# A minibinder for a 4'-phosphopantetheinyl transferase

The starting design is a 73-residue minibinder that rests its first three strands against a 4'-phosphopantetheinyl transferase superfamily protein from Eubacteriales. All structures and binding outcomes here come from computation, not measurement.

Target: MFKSERVFDDNLLLSYFDDGYISDRIAIKDSEIHVWFLDIGNYDEYHMKSLFDILTLDEKAKMSHYVHVADQKRFLVGHSMLRILLSRYLAREPDDIILLNSKHGKLYMPQSNVSFNISHSGNRVALAFVKEKKIGVDIERMNSLDDYSQIAKNFFLPPESERICAQTDAAKGMEKFYEIWTVKEAFVKALGHGLSRSLKSFEVLEQGTINDYTNNSRYNYYTKQLSDNYLCSLVVV

Starting design: MELFSIESDGHKVYLLVDDDGETHMLEVDPEDDPDYELVTRFRMPDGVEVEVQRNEDGKYKAKLDEDTYRRVP

The two are predicted to dock like this:
């Protein structure tokens, strides 16, 4: 299903897609963000077999290292669908798409003006695409997390942890925690710095803004609550 | 020293508060690295044992045994 909305002070058009229909070619403009939401439950064994043929030998080897079938399915759907979508954006065959890992483990495509990011949680995969910019996405099923307030107090900036701990209802406190967590994860992924970047070196503000204190820059984020207790955050840099 | 974990982006992320109160987000690395030495071990609530290791520069890593690493999403 296709829906769109203006984000980041009306500067970008965010379009949402699901895996029900995928056009043979997909156009993306400099002013657009595309986010694809996949549900692993929509792929039966027969479909999974055809997706397996899209993976490279290295990807098949990495998939086989997972012990649990659920992890294998997440890897297969996420990586094969990434190749299919990039194939449609770039008009190339899926196995002609070159994917590399940065030193911090971020998957990227060299020498391309289409940037992407992938995130998994539970049965869902989010794939985000942008042109001429960098993008980070984080999708999380908001599972129970007993330590959320302690994590926030130790790892977030005081204004952020105070917003979380000010919630009198634990369920709301945990929801606020995941809102801030997913934004922080999306931001770090957009920059490509990995886990080495301190979560206290930037601040997630209300109203869709990040202050990066390492370089005095500001960035925008977008957060959407999805069905079945999922939260998804995006950052374009 | 305290160690927390959170499921994020399909895998476990380990969060360390060291004895000086400094915070670290740990990379999980199953490989032995001669530059890293064992600091301590934690048994997490899910039963997973985590080795916390540190190098000369004060950078921390989390090491799980290979079977546990491959089984944790």

The binder's Phe4, Ile6, Leu15, Val17, Thr23 and Met25 cover a largely hydrophobic surface. Its Ser8, Asp9 and Gly10 hydrogen-bond into a polar site, while its Arg70 and Arg71 touch the target's His65 and His68. Each step changes binder residues in the working design, the best so far, and is compared with it.

## The sheet and its loops

Step 1. What happens when Val17, in strand 2, changes to Ser?

Prediction: The variant is expected to be a much weaker binder. Valine lies against the target's Asn154 and Phe155, whereas serine meets Leu195 in a different pose. A small polar side chain probably covers the phenylalanine ring poorly.

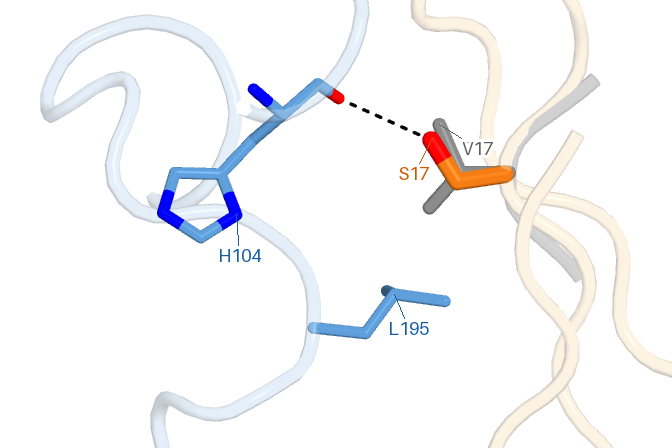
Val17 to Ser, superimposed, with the old side chain gray, the new one orange, and the target's His104 and Leu195 blue. Dashes in these pictures mark polar contacts in a single prediction; the description keeps to bonds found in a majority of the models.

Step 2. How does the loop change Glu27 to Lys fare?

Prediction: A much weaker binder is expected. Glutamate only grazes the target's Leu195, and lysine finds no lasting partner. The pose shifts and the binder's Ser8 loses its hydrogen bond to the target's Trp181, but the local contacts do not explain why.

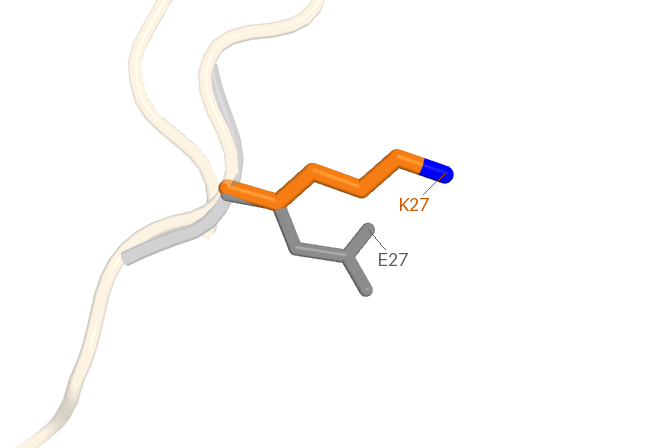
Glu27 to Lys, superimposed, with no target residue near enough to draw.

Step 3. What follows from changing Ile6 to Ala in strand 1?

Prediction: This design is expected to be a weaker binder. Isoleucine nestles among the target's Leu145, Phe177 and Trp181. Alanine, probably too small to fill that space, ends up by Asn154 and Phe155 in another pose.

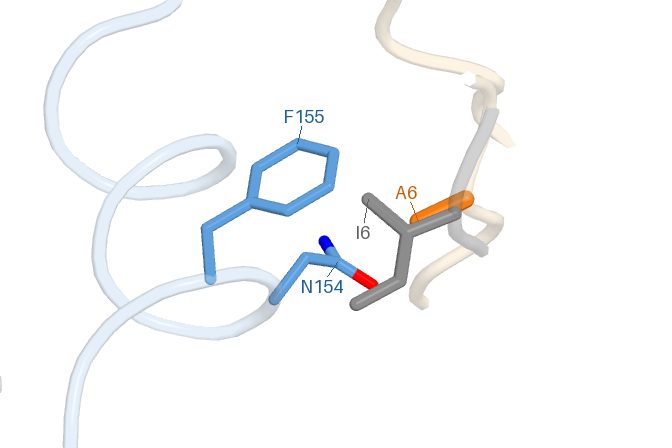
Ile6 to Ala, superimposed, beside the target's Asn154 and Phe155.

Step 4. What about Glu7 to Gln, Gly10 to Ala and Arg71 to Tyr together?

Prediction: The combination is expected to be a far weaker binder. It has no reliable placement. Previously, Glu7 brushed the target's Glu140, Gly10 made a backbone hydrogen bond with His120, and helical Arg71 touched His68. Alanine may hinder a loop shape that glycine allows, but no change is isolated.

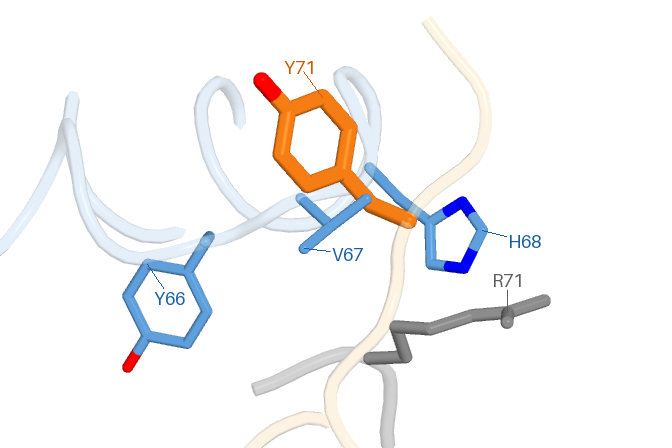
Arg71 to Tyr, superimposed, near the target's Tyr66, Val67 and His68.

## Strand 1 and its neighbors

Step 5. What results from Phe4 to Gln, Asp9 to Tyr and Pro73 to Arg?

Prediction: The result is expected to be a weaker binder. In a new pose, position 4 leaves the target's Asp147, Gln150, Ile151 and Phe155 for Leu195. Tyr9 meets the target's Lys153, giving up aspartate's salt bridge to Lys189 and hydrogen bonds to Ser119, His120 and Glu140. Position 73 has no stable contact either way. Both lost anchors could contribute.

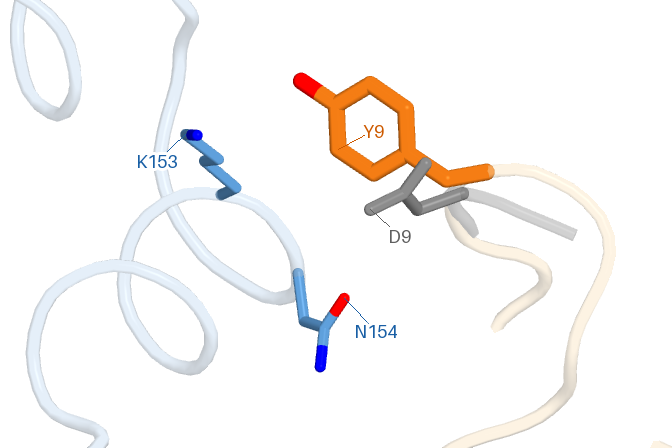
Asp9 to Tyr, superimposed, by the target's Lys153 and Asn154.

Step 6. What does Phe4 to His do alone?

Prediction: This variant is expected to be a stronger binder, and it becomes the working design. Histidine stays against the target's Ile151, gives up Phe155 and hydrogen-bonds to Asp147. A polar ring plausibly suits this border between hydrophobic and charged surface.

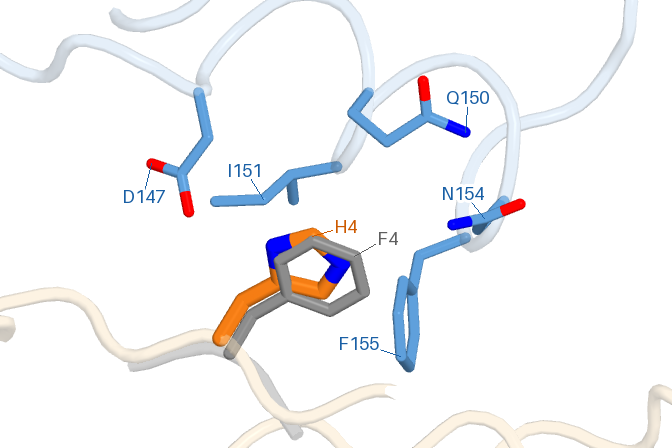
Phe4 to His among the target's Asp147, Gln150, Ile151 and Phe155.

Step 7. How do Ile6 to Phe, Asp9 to Phe and His24 to Glu fare?

Prediction: Together they are expected to give a much weaker binder. No dependable pose emerges. Phe6 may crowd the hydrophobic pocket, Phe9 cannot form a salt bridge, and Glu24 replaces a residue that skimmed the target's Phe155. Any of these could be responsible.

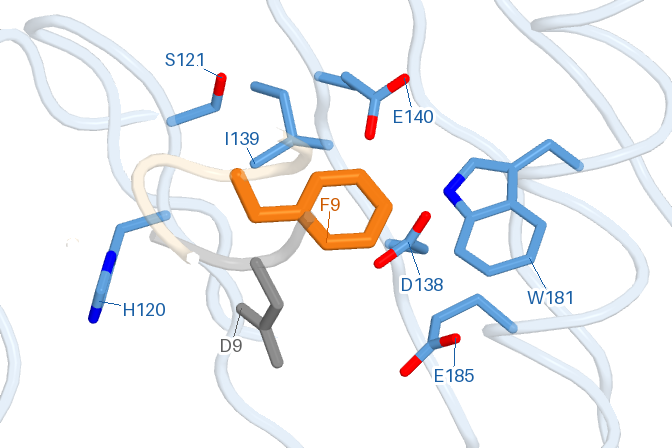
Asp9 to Phe near the target's His120, Asp138 and Glu140.

## Strand 3 and the interface rim

Step 8. What comes of Met25 to Arg, Asp29 to Thr and Lys61 to Arg?

Prediction: A stronger binder is expected, and all three changes join His4 in the working design. Like methionine, Arg25 lies along the target's Leu195 and Leu199, but its charged tip adds a salt bridge to Glu185 and a hydrogen bond to the Arg197 backbone. The binder's Leu15 also gains contact with the target's Trp181. Positions 29 and 61 make no lasting contact before or after, so Arg25 is the likeliest contributor, though it is not tested alone.

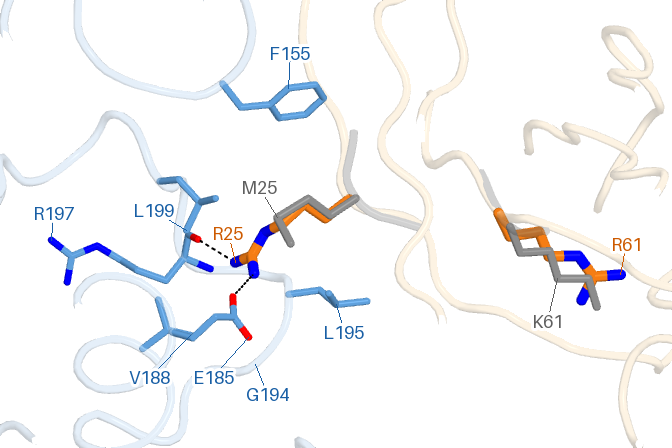
Met25 to Arg and Lys61 to Arg, with the target's Glu185, Leu195, Arg197 and Leu199.

Step 9. What if His4 now returns to Phe?

Prediction: The variant is expected to be about as strong a binder, so His4 stays. Phenylalanine regains the target's Phe155 but loses the hydrogen bond to Asp147, and the binder's Glu2 loses its bond to the target's Asn154. These effects may balance, so histidine's earlier advantage seems to depend on the surrounding sequence.

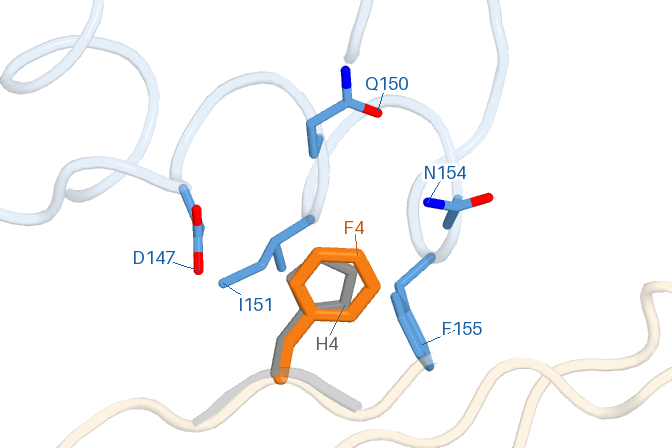
His4 to Phe beside the target's Asp147, Ile151 and Phe155.

Step 10. What is the effect of His24 to Val in strand 3?

Prediction: This change is expected to make a far weaker binder. The variant cannot be placed with confidence. Histidine has only a glancing contact with the target's Phe155, too little to explain the loss.

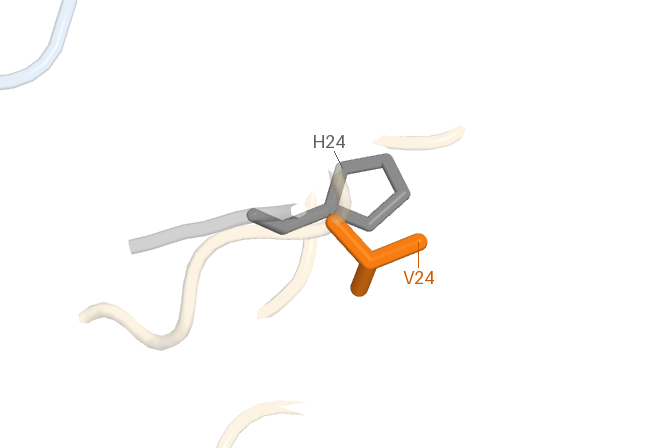
His24 to Val, superimposed, with no target residue within drawing range.

Step 11. What do Glu2 to Gln, His4 to Phe and Glu56 to Lys do together?

Prediction: An about equally strong binder is expected, and the working design stands. Position 2 trades its hydrogen bond to the target's Asn154 for a faint touch on Gln150, and Phe4 again exchanges the Asp147 bond for contact with Phe155. Loop position 56 has no steady partner either way. The binder's Arg71 also loses its backbone bond to the target's His68, so these rim bonds seem dispensable here.

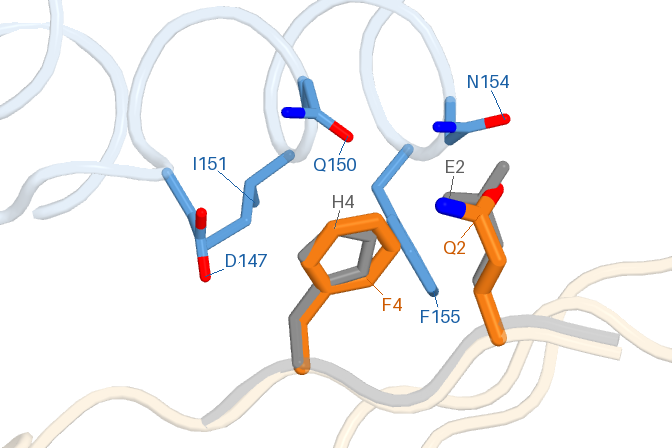
His4 to Phe and Glu2 to Gln near the target's Asp147, Gln150, Asn154 and Phe155.

## Along strand 1 to the polar site

Step 12. What follows from Glu2 to Leu, His4 to Arg and Ile6 to Tyr?

Prediction: This variant is expected to be a much weaker binder. The pose shifts, and Leu2 loses the bond to the target's Asn154. Arg4 leaves Asp147 to pair with the target's Glu140, while Tyr6 leaves Leu145 and Phe177 to hydrogen-bond with Glu185. The binder's Ser8 also turns to Glu185, abandoning Glu140 and Trp181. The new bonds apparently cannot make up for displacing the strand.

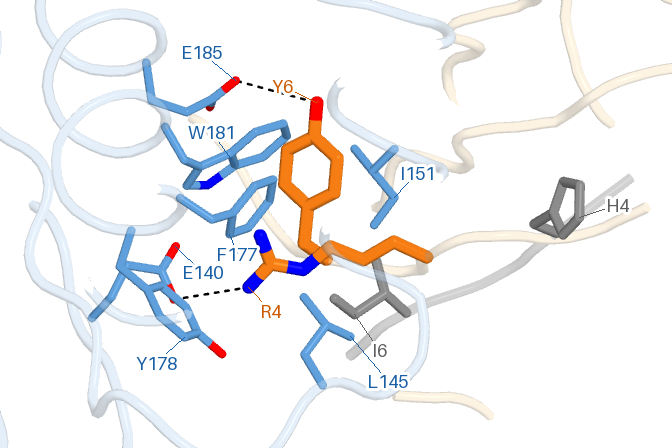
His4 to Arg and Ile6 to Tyr, superimposed, with the target's Glu140, Leu145, Trp181 and Glu185.

Step 13. What about Asp9 to Gln, Gly10 to Leu and Arg25 to His?

Prediction: Expect a far weaker binder. No convincing pose remains. Gln9 lacks the charge that paired with the target's Lys189, Leu10 may disturb the backbone bond to His120, and His25 is shorter than the arginine that reached Glu185. Their effects cannot be separated.

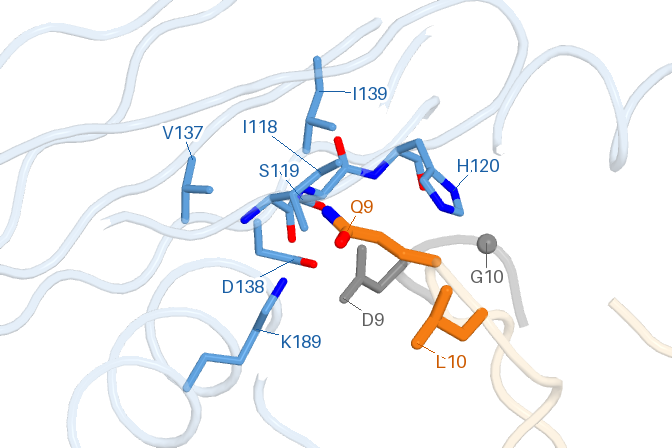
Asp9 to Gln and Gly10 to Leu, superimposed, near the target's Ser119, His120 and Lys189.

Step 14. How do Ser8 to His, Gly10 to Asn and Pro73 to His fare?

Prediction: The design is expected to be a much weaker binder. His8 gives up the target's Trp181 and bonds to Asp138, Glu140 and Glu185. Asn10 trades the His120 bond for one to the target's Gly122 backbone, and position 73 loses a slight touch on Asp71. Although unchanged, the binder's Asp9 loses its Lys189 salt bridge and backbone bond to Glu140, suggesting that larger neighbors unseat it.

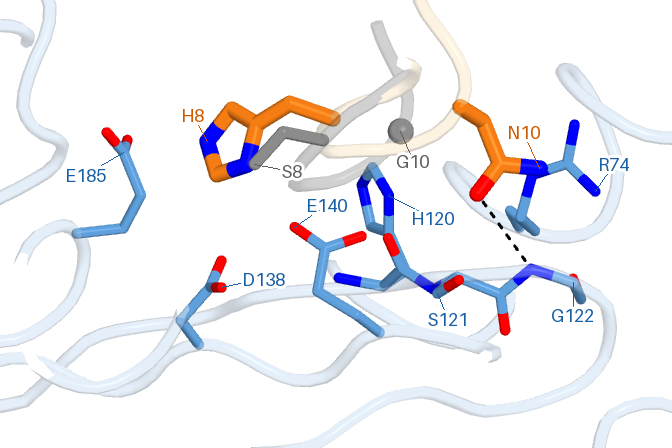
Ser8 to His and Gly10 to Asn, with the target's His120, Gly122, Asp138, Glu140 and Glu185.

Step 15. What does Glu2 to Gln do alone?

Prediction: The variant is expected to be a binder of similar strength, so Glu2 stays. Both side chains hydrogen-bond to the target's Asn154, which suggests that the charge matters little.

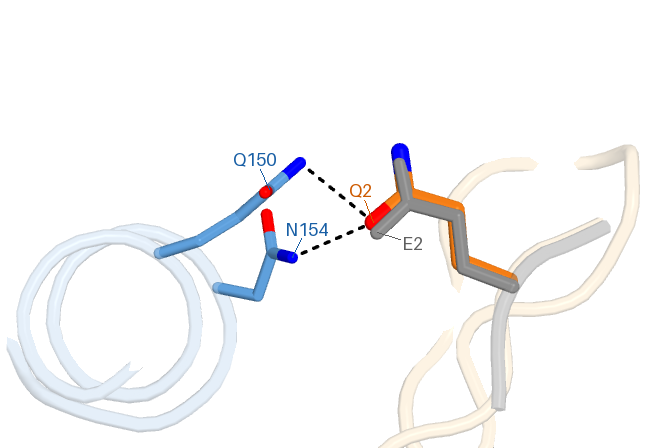
Glu2 to Gln beside the target's Gln150 and Asn154.

## What this target wants

The best design comes from step 8 and carries His4, Arg25, Thr29 and Arg61. It has a confidently modelled interface and is expected to be a much stronger binder than the starting design.

Final design: MELHSIESDGHKVYLLVDDDGETHRLEVTPEDDPDYELVTRFRMPDGVEVEVQRNEDGKYRAKLDEDTYRRVP

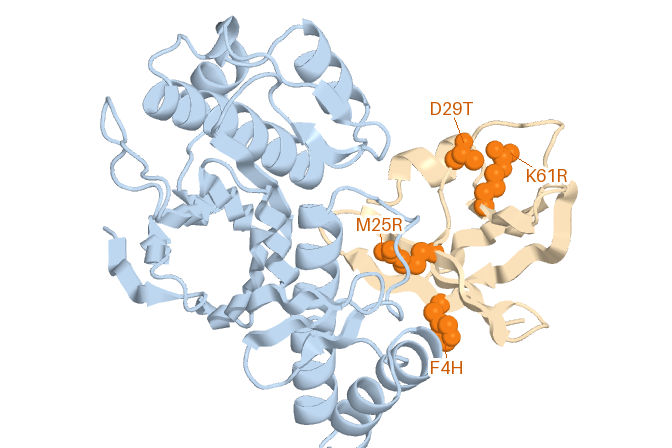
The final complex, with the target pale blue, the binder pale orange and side chains that differ from the start as orange spheres.

The predictions favor branched hydrophobic side chains on the binder's sheet: Ile6 among the target's Leu145, Phe177 and Trp181, and Val17 against Phe155. At the polar site they favor the binder's compact Ser8, Asp9 and Gly10, with aspartate reaching the target's Lys189, although these positions are only tested in combinations.

Binder position 25 appears to suit a long, positive side chain that crosses the target's Leu195 and Leu199 to reach Glu185. The rim is more tolerant, accepting histidine or phenylalanine at binder position 4 and glutamate or glutamine at position 2.

The predictions argue against shrinking the binder's Ile6 or Val17 and, less conclusively, against aromatic rings at position 6 or larger residues at 8 to 10. They also favor retaining its His24 and Glu27, whose replacements fare poorly even though both residues hardly contact the target.